Biochemist: A tyrosine stands out on a loop of our target, the pilus assembly protein PilZ from Bacillaceae, and a nanobody is designed to sit against it.

The target sequence is: MLKIGDVIILEHFYADSYGSYKCKLVEKRGSDLYIDYPLNIETGKNVYLLEGTLLKAVFTGEGGSRFQFSTEVKGRAKESIPMLVLAGPALDSLVKVQRRQYVRVETPIDVAVLSVESGKPLFTAVTEDFSAGGAALLAASKESLHAGMELECLLVFPMQGGEYKYKKVKSRVIRIQEAMPGINKISIQFIGTNGIDRQLFLRFCFDRQLDQKKKGLLIHG

The starting nanobody is: EVQLVESGGGLVQAGGFLRLSCELRGSTSTNYAVAWFRQAPGKEREFVAGMTGRTYYNEFVKGRFTISRDNAKSTVYLQMSSLKPEDTAIYFCARGSPNIVEFSEEAMDYWGRGTQVTVSS

Computed backbone of the complex, before any changes:
Amino acid sequence: MLKIGDVIILEHFYADSYGSYKCKLVEKRGSDLYIDYPLNIETGKNVYLLEGTLLKAVFTGEGGSRFQFSTEVKGRAKESIPMLVLAGPALDSLVKVQRRQYVRVETPIDVAVLSVESGKPLFTAVTEDFSAGGAALLAASKESLHAGMELECLLVFPMQGGEYKYKKVKSRVIRIQEAMPGINKISIQFIGTNGIDRQLFLRFCFDRQLDQKKKGLLIHG
Amino acid sequence: EVQLVESGGGLVQAGGFLRLSCELRGSTSTNYAVAWFRQAPGKEREFVAGMTGRTYYNEFVKGRFTISRDNAKSTVYLQMSSLKPEDTAIYFCARGSPNIVEFSEEAMDYWGRGTQVTVSS
């Protein structure tokens, strides 16, 4: 399954999901994985990951399926090259990861955020991006939110032909970041989206992606 | 206004010892990670040693360098022993989040101006 030379993506969960690293499997010894020094994917620079750091590892197996497992930086080794030692997956602990099946589009959608418990409005927001699986919301920093919090989001979709569709979807806050002074970026994941709503979300993303391509051709062409 | 000031650099013969100091001025908290980086001429800045709730060392200095801190003096130290000509570099003190999971230029919030260490053969 996981083979020497495979690319492994490591993801860090502690600082609001920030930190994604690329490495290659160099060697296996018992249950331990020996990787080359990881590169930060955004910067392309090598990083010194701390021993004891908990990470999610993702790799692509045969047939293009993605698998994930939890791991920990156990230590370091130096033989022919400097290497990092990761805990390998426990037997039968590999989880097949459904690929990101949903395209994300940068498009504003109006959102009314409601309390799950009371149904009362909490605040309004606008999406920075949207997909069938979640969104990034832009909202005033004065809102009291935390990661893991559940919200009910009323999404307002401007459809082709000038119509609007309204969909209420349960969501979980994944992370909160300051986007600019006074404005937070709130990443949410949709929970339990039914098939009809998923089709609507997918169609909307497809139409917006197509529209953005048309605008891009006009700007460049 | 946080300011980091390194001192203790200089010229030393191979096999010798130096102790670098970094005073962290303008901070009202001791809840942060600290690290030493170094940069030789024409090379990228590289991690040397760091401290959170525990200590971390790059392999090329492990067993020869020791990082420590004195919170009462707001000072971080790098005790350097068994120095080699390849340790010649400008050494920089840096500070980052207490929840840091990597030592890298990008992970550090504040930097000192550096202190020169030259190890003669």
């Amino acid at each position: 399954m996981l083979k020497i030379g495979d690319v492994i993506i490591l993801e860090h969960f502690y600082a609001d999901s920030y930190g994604s690293y690329k490495c290659k499997l160099v060697e296996k010894r018992g249950s331990d994985l020996y990787i080359d020094y990881p590169l930060n994917i955004e910067t392309g620079k090598n990083v010194y990951l701390l021993e004891g750091t908990l990470l999610k590892a993702v790799f692509t197996g045969e047939g293009g399926s993605r698998f994930q497992f939890s791991t920990e930086v156990k230590g370091r080794a130096k033989e022919s090259i400097p290497m990092l030692v990761l805990a390998g997956p426990a037997l039968d602990s590999l989880v097949k990861v459904q690929r990101r099946q949903y395209v994300r589009v940068e498009t504003p959608i109006d959102v009314a955020v409601l309390s799950v418990e009371s149904g009362k409005p909490l605040f309004t927001a606008v999406t920075e991006d949207f997909s069938a699986g979640g969104a990034a919301l832009l909202a005033a920093s004065k809102e009291s939110l935390h990661a893991g919090m559940e919200l009910e989001c009323l999404l307002v979709f401007p459809m082709q032909g000038g119509e609007y569709k309204y969909k209420k979807v349960k969501s979980r806050v994944i992370r909160i970041q300051e986007a600019m002074p006074g404005i937070n970026k709130i990443s949410i994941q949709f929970i339990g989206t039914n098939g009809i709503d998923r089709q609507l979300f997918l169609r909307f993303c497809f139409d917006r992606q197509l529209d953005q391509k048309k605008k891009g051709l006009l700007i460049h062409g | 206004e946080v300011q980091l000031v390194e001192s203790g650099g200089g010229l030393v013969q191979a096999g010798g010892f130096l102790r670098l100091s970094c005073e962290l001025r303008g901070s009202t908290s001791t809840n942060y990670a600290v690290a030493w980086f170094r940069q030789a001429p024409g090379k990228e800045r590289e991690f040397v040693a760091g401290m959170t709730g525990r200590t971390y060392y790059n392999e090329f200095v492990k067993g020869r360098f020791t990082i420590s801190r004195d919170n009462a003096k707001s000072t971080v130290y790098l005790q350097m022993s068994s120095l080699k000509p390849e340790d010649t570099a400008i050494y920089f003190c840096a500070r980052g989040s207490p929840n840091i999971v990597e030592f890298s230029e990008e992970a550090m919030d504040y930097w000192g101006r550096g202190t020169q260490v030259t190890v003669s053969s």

Numbering runs sequentially along each chain, not by an antibody scheme. What surrounds that tyrosine?

Structural biologist: That is target Tyr48. The binder's Phe47, Tyr56 and Phe103 lie against it, from the framework, CDR2 and CDR3 respectively. These structures, and every verdict on whether a swap strengthens, weakens or maintains binding, are computed rather than measured.

Biochemist: The first step is Y56W in the binder. Tyr56 touches target Tyr48 and Leu50. What does tryptophan do there?

Structural biologist: Predicted affinity rises. Trp56 keeps both contacts and also reaches target Glu51, so its broader ring probably covers more of the loop. The swap enters the parent sequence, the best design so far, on which each step builds.

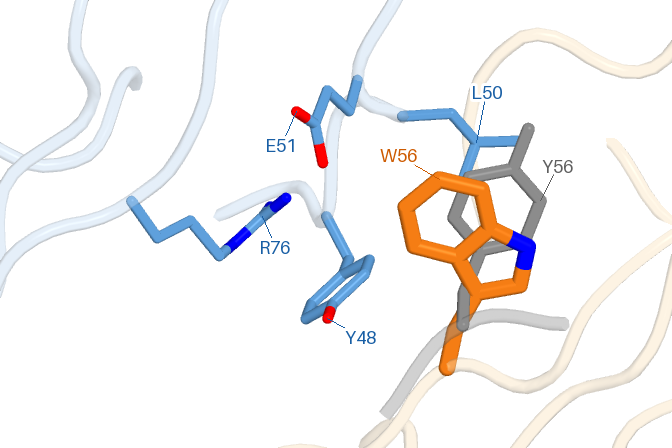
Y56W, with the old side chain in gray, the new one in orange, and target Tyr48, Leu50, Glu51 and Arg76 in blue. Here and below, any dashes link polar atoms that lie close in one sampled model; the description keeps to bonds found in a majority of the models.

Biochemist: What about W56L, replacing the ring that meets target Tyr48, Leu50 and Glu51?

Structural biologist: Predicted affinity falls sharply, and no reliable binding arrangement emerges. Leucine is hydrophobic, but probably cannot replace the flat surface of tyrosine or tryptophan. Trp56 stays.

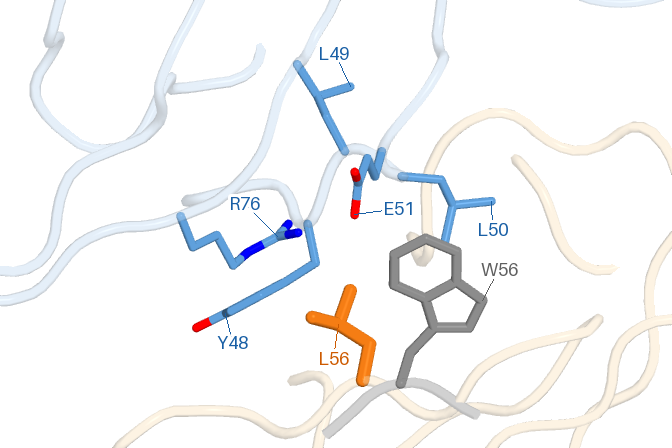
W56L beside target Tyr48, Leu49, Leu50, Glu51 and Arg76.

Biochemist: In CDR3, Glu106 rests against target Thr43. How does E106N fare?

Structural biologist: Predicted affinity is about the same. Asparagine still touches Thr43, although binder Val101 loses a backbone hydrogen bond to target Thr53. The charge seems to matter little, and the parent sequence keeps Glu106.

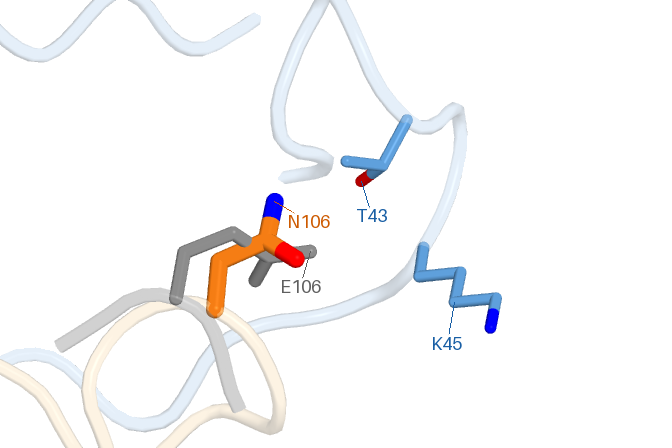
E106N near target Thr43 and Lys45.

Biochemist: Binder Phe103 lies against target Tyr48 and Leu50, and its backbone hydrogen-bonds to that of Tyr48. What happens with F103P?

Structural biologist: There is a large fall in predicted affinity, and the nanobody cannot be placed with confidence. Proline lacks both an aromatic ring and a backbone amide hydrogen, and it constrains the loop; any of these could be responsible. Phe103 remains.

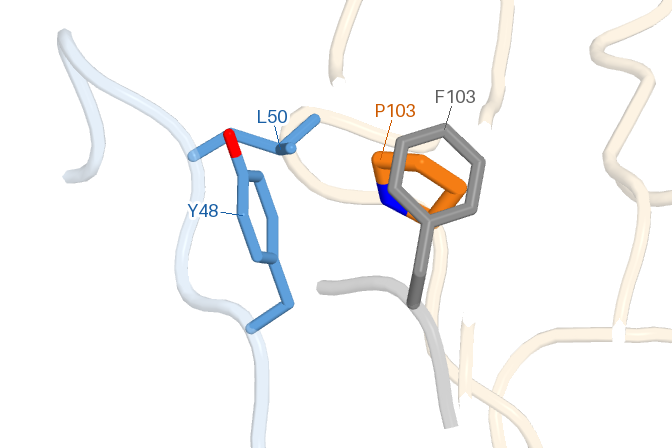
F103P laid onto the earlier design's pose, with target Tyr48 and Leu50.

Biochemist: E59G/F103L changes that same phenylalanine along with CDR2 Glu59, which only grazes target Tyr37 and Lys78. What follows?

Structural biologist: Predicted affinity falls steeply, so neither swap is kept. There is no trustworthy complex to inspect. Leucine may cover target Tyr48 less well, or glycine may loosen CDR2, but this step cannot separate them.

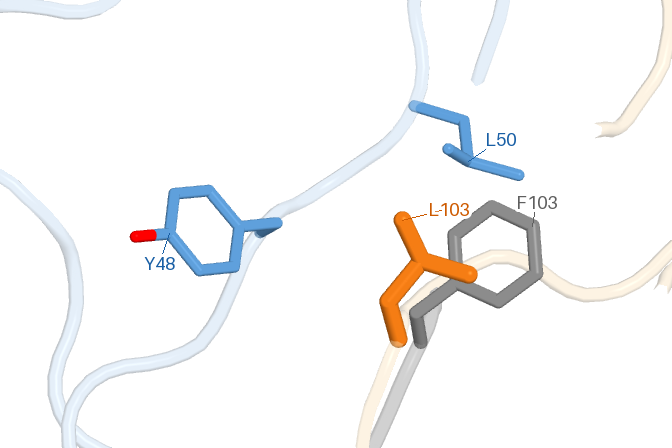
F103L beside target Tyr48 and Leu50.

Biochemist: Consider Y57L/E102V. Binder Tyr57 makes a backbone hydrogen bond to target Tyr48, while binder Glu102 hydrogen-bonds to target Tyr21 and contacts that ring, Val47 and Leu49.

Structural biologist: Predicted affinity rises markedly, and both swaps join the parent sequence. Leu57 preserves the backbone bond. Val102 gives up Tyr21 but stays against Val47 and Leu49. A small hydrophobic residue plausibly suits that patch better than a carboxylate, which is costly to remove from water, though neither swap can be credited alone.

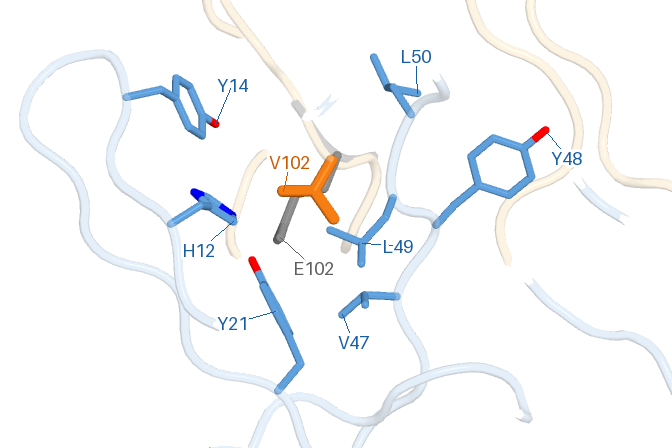
E102V among target His12, Tyr14, Tyr21 and Val47 through Leu50.

Biochemist: Binder Glu105 forms a salt bridge with target Lys45. What does E105W do?

Structural biologist: Here predicted affinity falls. Tryptophan finds no lasting partner, and binder Glu106 trades its contact with target Thr43 for a hydrogen bond to target Asn40. Losing the charge pair is the likely cost, and Glu105 is retained.

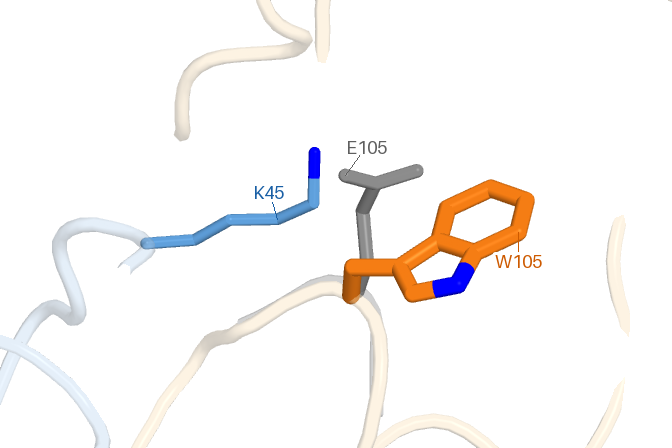
E105W next to target Lys45.

Biochemist: And T52F, where the CDR2 threonine just brushes target Leu50?

Structural biologist: Predicted affinity falls a long way, so Thr52 stays. Phenylalanine makes no consistent target contact, and binder Trp56 loses touch with target Glu51. The added bulk may disturb how CDR2 sits.

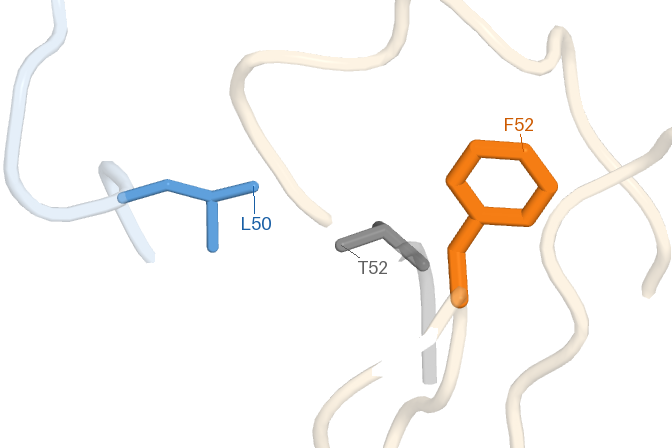
T52F near target Leu50.

Biochemist: What about V101I/F103L? Binder Val101 touches target His12, Tyr14 and Thr53, with backbone hydrogen bonds to Leu50 and Thr53. Binder Phe103 still engages target Tyr48 and Leu50.

Structural biologist: The pair brings a steep fall in predicted affinity and is discarded. No dependable pose results, so contacts cannot explain it. F103L is a suspect, having also appeared with E59G, but isoleucine could contribute.

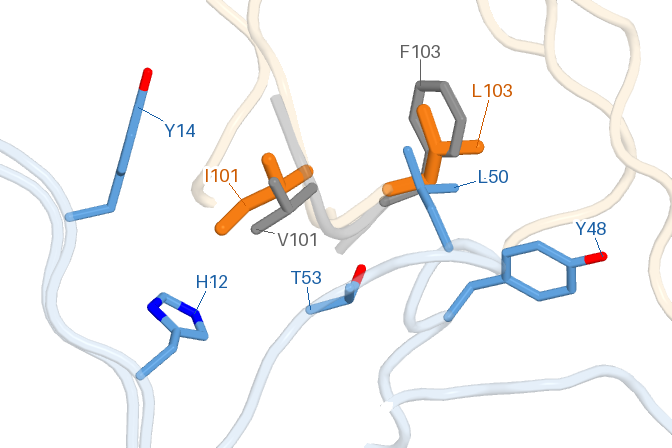
V101I/F103L with target His12, Tyr14, Tyr48, Leu50 and Thr53.

Biochemist: CDR3 Asn99 has only a glancing contact with target Ala15. How does N99M compare?

Structural biologist: Predicted affinity holds roughly level. Methionine settles against target Tyr14, but perhaps ordering its flexible chain offsets the benefit. The parent sequence keeps Asn99.

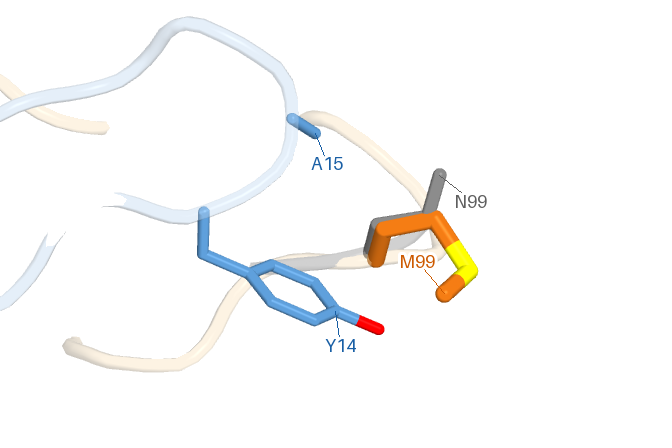
N99M beside target Tyr14 and Ala15.

Biochemist: CDR2 Asn58 skims target Tyr48. What comes of N58F?

Structural biologist: A fall in predicted affinity, which leaves Asn58 in place. Phenylalanine lies against target Tyr37 and Tyr48, so the contacts look richer and do not account for the result.

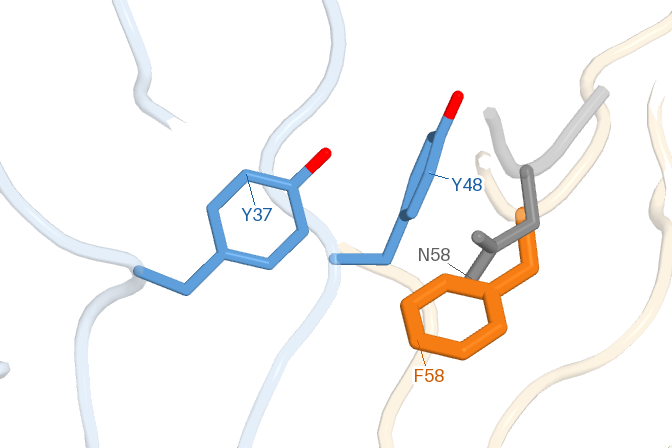
N58F with target Tyr37 and Tyr48.

Biochemist: V101Y returns to the binder valine beside target His12, Tyr14 and Thr53. What is the result?

Structural biologist: Predicted affinity rises, and Tyr101 is carried forward. It keeps His12, Thr53 and the backbone bonds, leaves Tyr14, and reaches target Leu49 and Tyr21, hydrogen-bonding to the latter. The ring probably fills space that valine cannot, while its hydroxyl offers a polar tip.

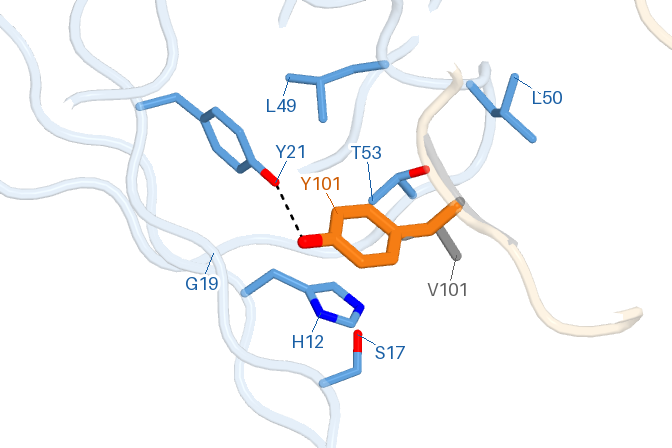
V101Y among target His12, Ser17, Gly19, Tyr21, Leu49, Leu50 and Thr53.

Biochemist: Now take L57F/F103L. Both binder residues hydrogen-bond to target Tyr48 through the backbone, and Phe103 also leans on target Tyr48 and Leu50.

Structural biologist: Predicted affinity falls heavily, and neither swap is adopted. Those contacts all persist, so they offer no explanation. Every pair containing F103L fares badly, which suggests the aromatic ring matters, but that swap is not isolated.

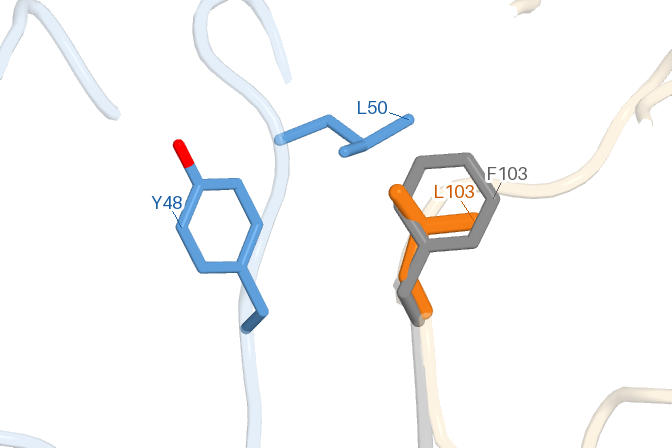
F103L against target Tyr48 and Leu50.

Biochemist: What does Y101L do, given that the binder tyrosine meets target His12, Tyr21, Leu49 and Thr53?

Structural biologist: The fall in predicted affinity is large. Leucine retains His12, Thr53 and the backbone bonds, but loses Leu49 and Tyr21, hydrogen bond included. It also lacks valine's contact with target Tyr14, so it apparently offers the advantages of neither residue. Tyr101 stays.

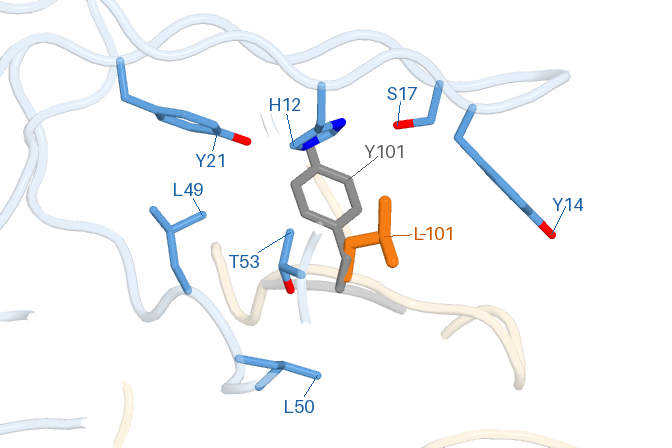
Y101L among target His12, Tyr14, Ser17, Tyr21, Leu49, Leu50 and Thr53.

Biochemist: And L57T/Y101V, changing that tyrosine together with the leucine whose backbone bonds to target Tyr48?

Structural biologist: Predicted affinity falls, and the parent sequence is unchanged. Thr57 keeps the backbone bond, while Val101 regains target Tyr14 but loses target Tyr21 and Leu49. Undoing the favorable V101Y swap could be explanation enough, so threonine's effect is unclear.

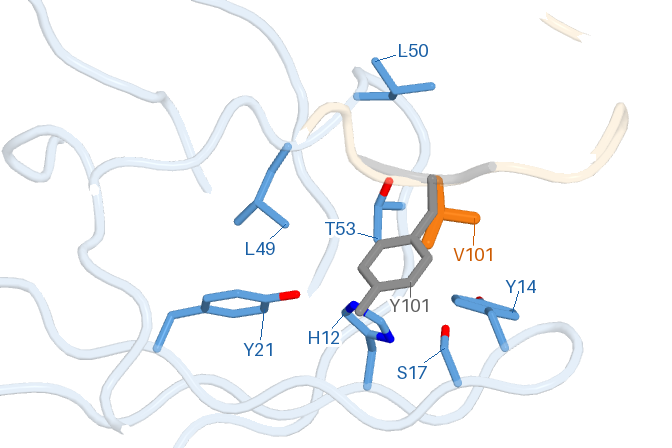
Y101V with target His12, Tyr14, Ser17, Tyr21, Leu49, Leu50 and Thr53.

Biochemist: Binder Val102 now nestles against target Val47, Tyr48 and Leu49. How does V102W fare?

Structural biologist: Predicted affinity falls sharply, with no convincing placement of the nanobody. Tryptophan is probably too bulky for a position whose neighbors both bond to the target's backbone. Val102 is kept.

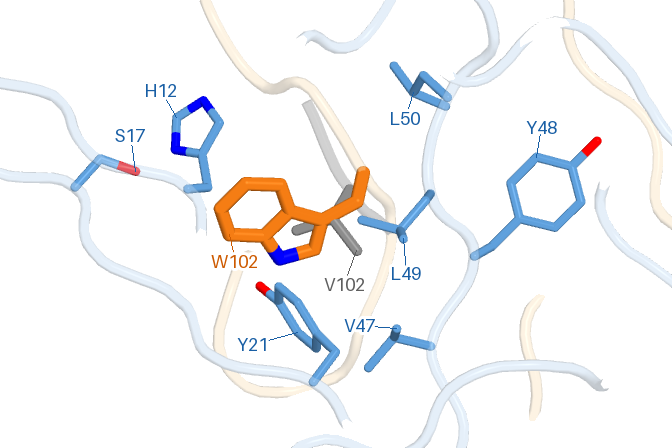
V102W laid onto the earlier design's pose, with target His12, Ser17, Tyr21 and Val47 through Leu50.

Biochemist: Which design comes out best overall?

Structural biologist: The one carrying Y56W/Y57L/V101Y/E102V. Its predicted affinity is far above that of the starting nanobody, and its interface is modelled with confidence.

Its sequence is: EVQLVESGGGLVQAGGFLRLSCELRGSTSTNYAVAWFRQAPGKEREFVAGMTGRTWLNEFVKGRFTISRDNAKSTVYLQMSSLKPEDTAIYFCARGSPNIYVFSEEAMDYWGRGTQVTVSS

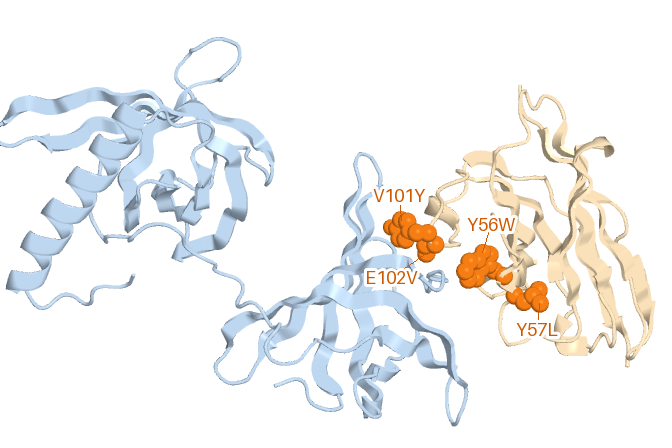
The whole final complex, with the target pale blue, the binder pale orange and side chains that differ from the start as orange spheres.

Biochemist: So what does this target want from a binder?

Structural biologist: The predictions favor a binder that follows the target loop from Val47 to Glu51, with backbone hydrogen bonds from binder positions 57, 101 and 103, and with Phe47, Trp56 and Phe103 gathered around target Tyr48. They prefer a broad aromatic ring at binder position 56 and a tyrosine at 101 that reaches target Tyr21. A small hydrophobic residue at 102 and phenylalanine at 103 also seem preferred, though that evidence comes partly from paired swaps, and the best side chain at 57 is unsettled. Complementary charges complete the modelled interface, with binder Glu105 meeting target Lys45 and binder Arg54 meeting target Glu51.

In the binder, the predictions argue against leucine at 56 or 101, proline and probably leucine at 103, and bulky aromatics at 52, 58, 102 or 105. They favor a larger ring only where it extends a well-established contact and leaves the backbone bonds intact.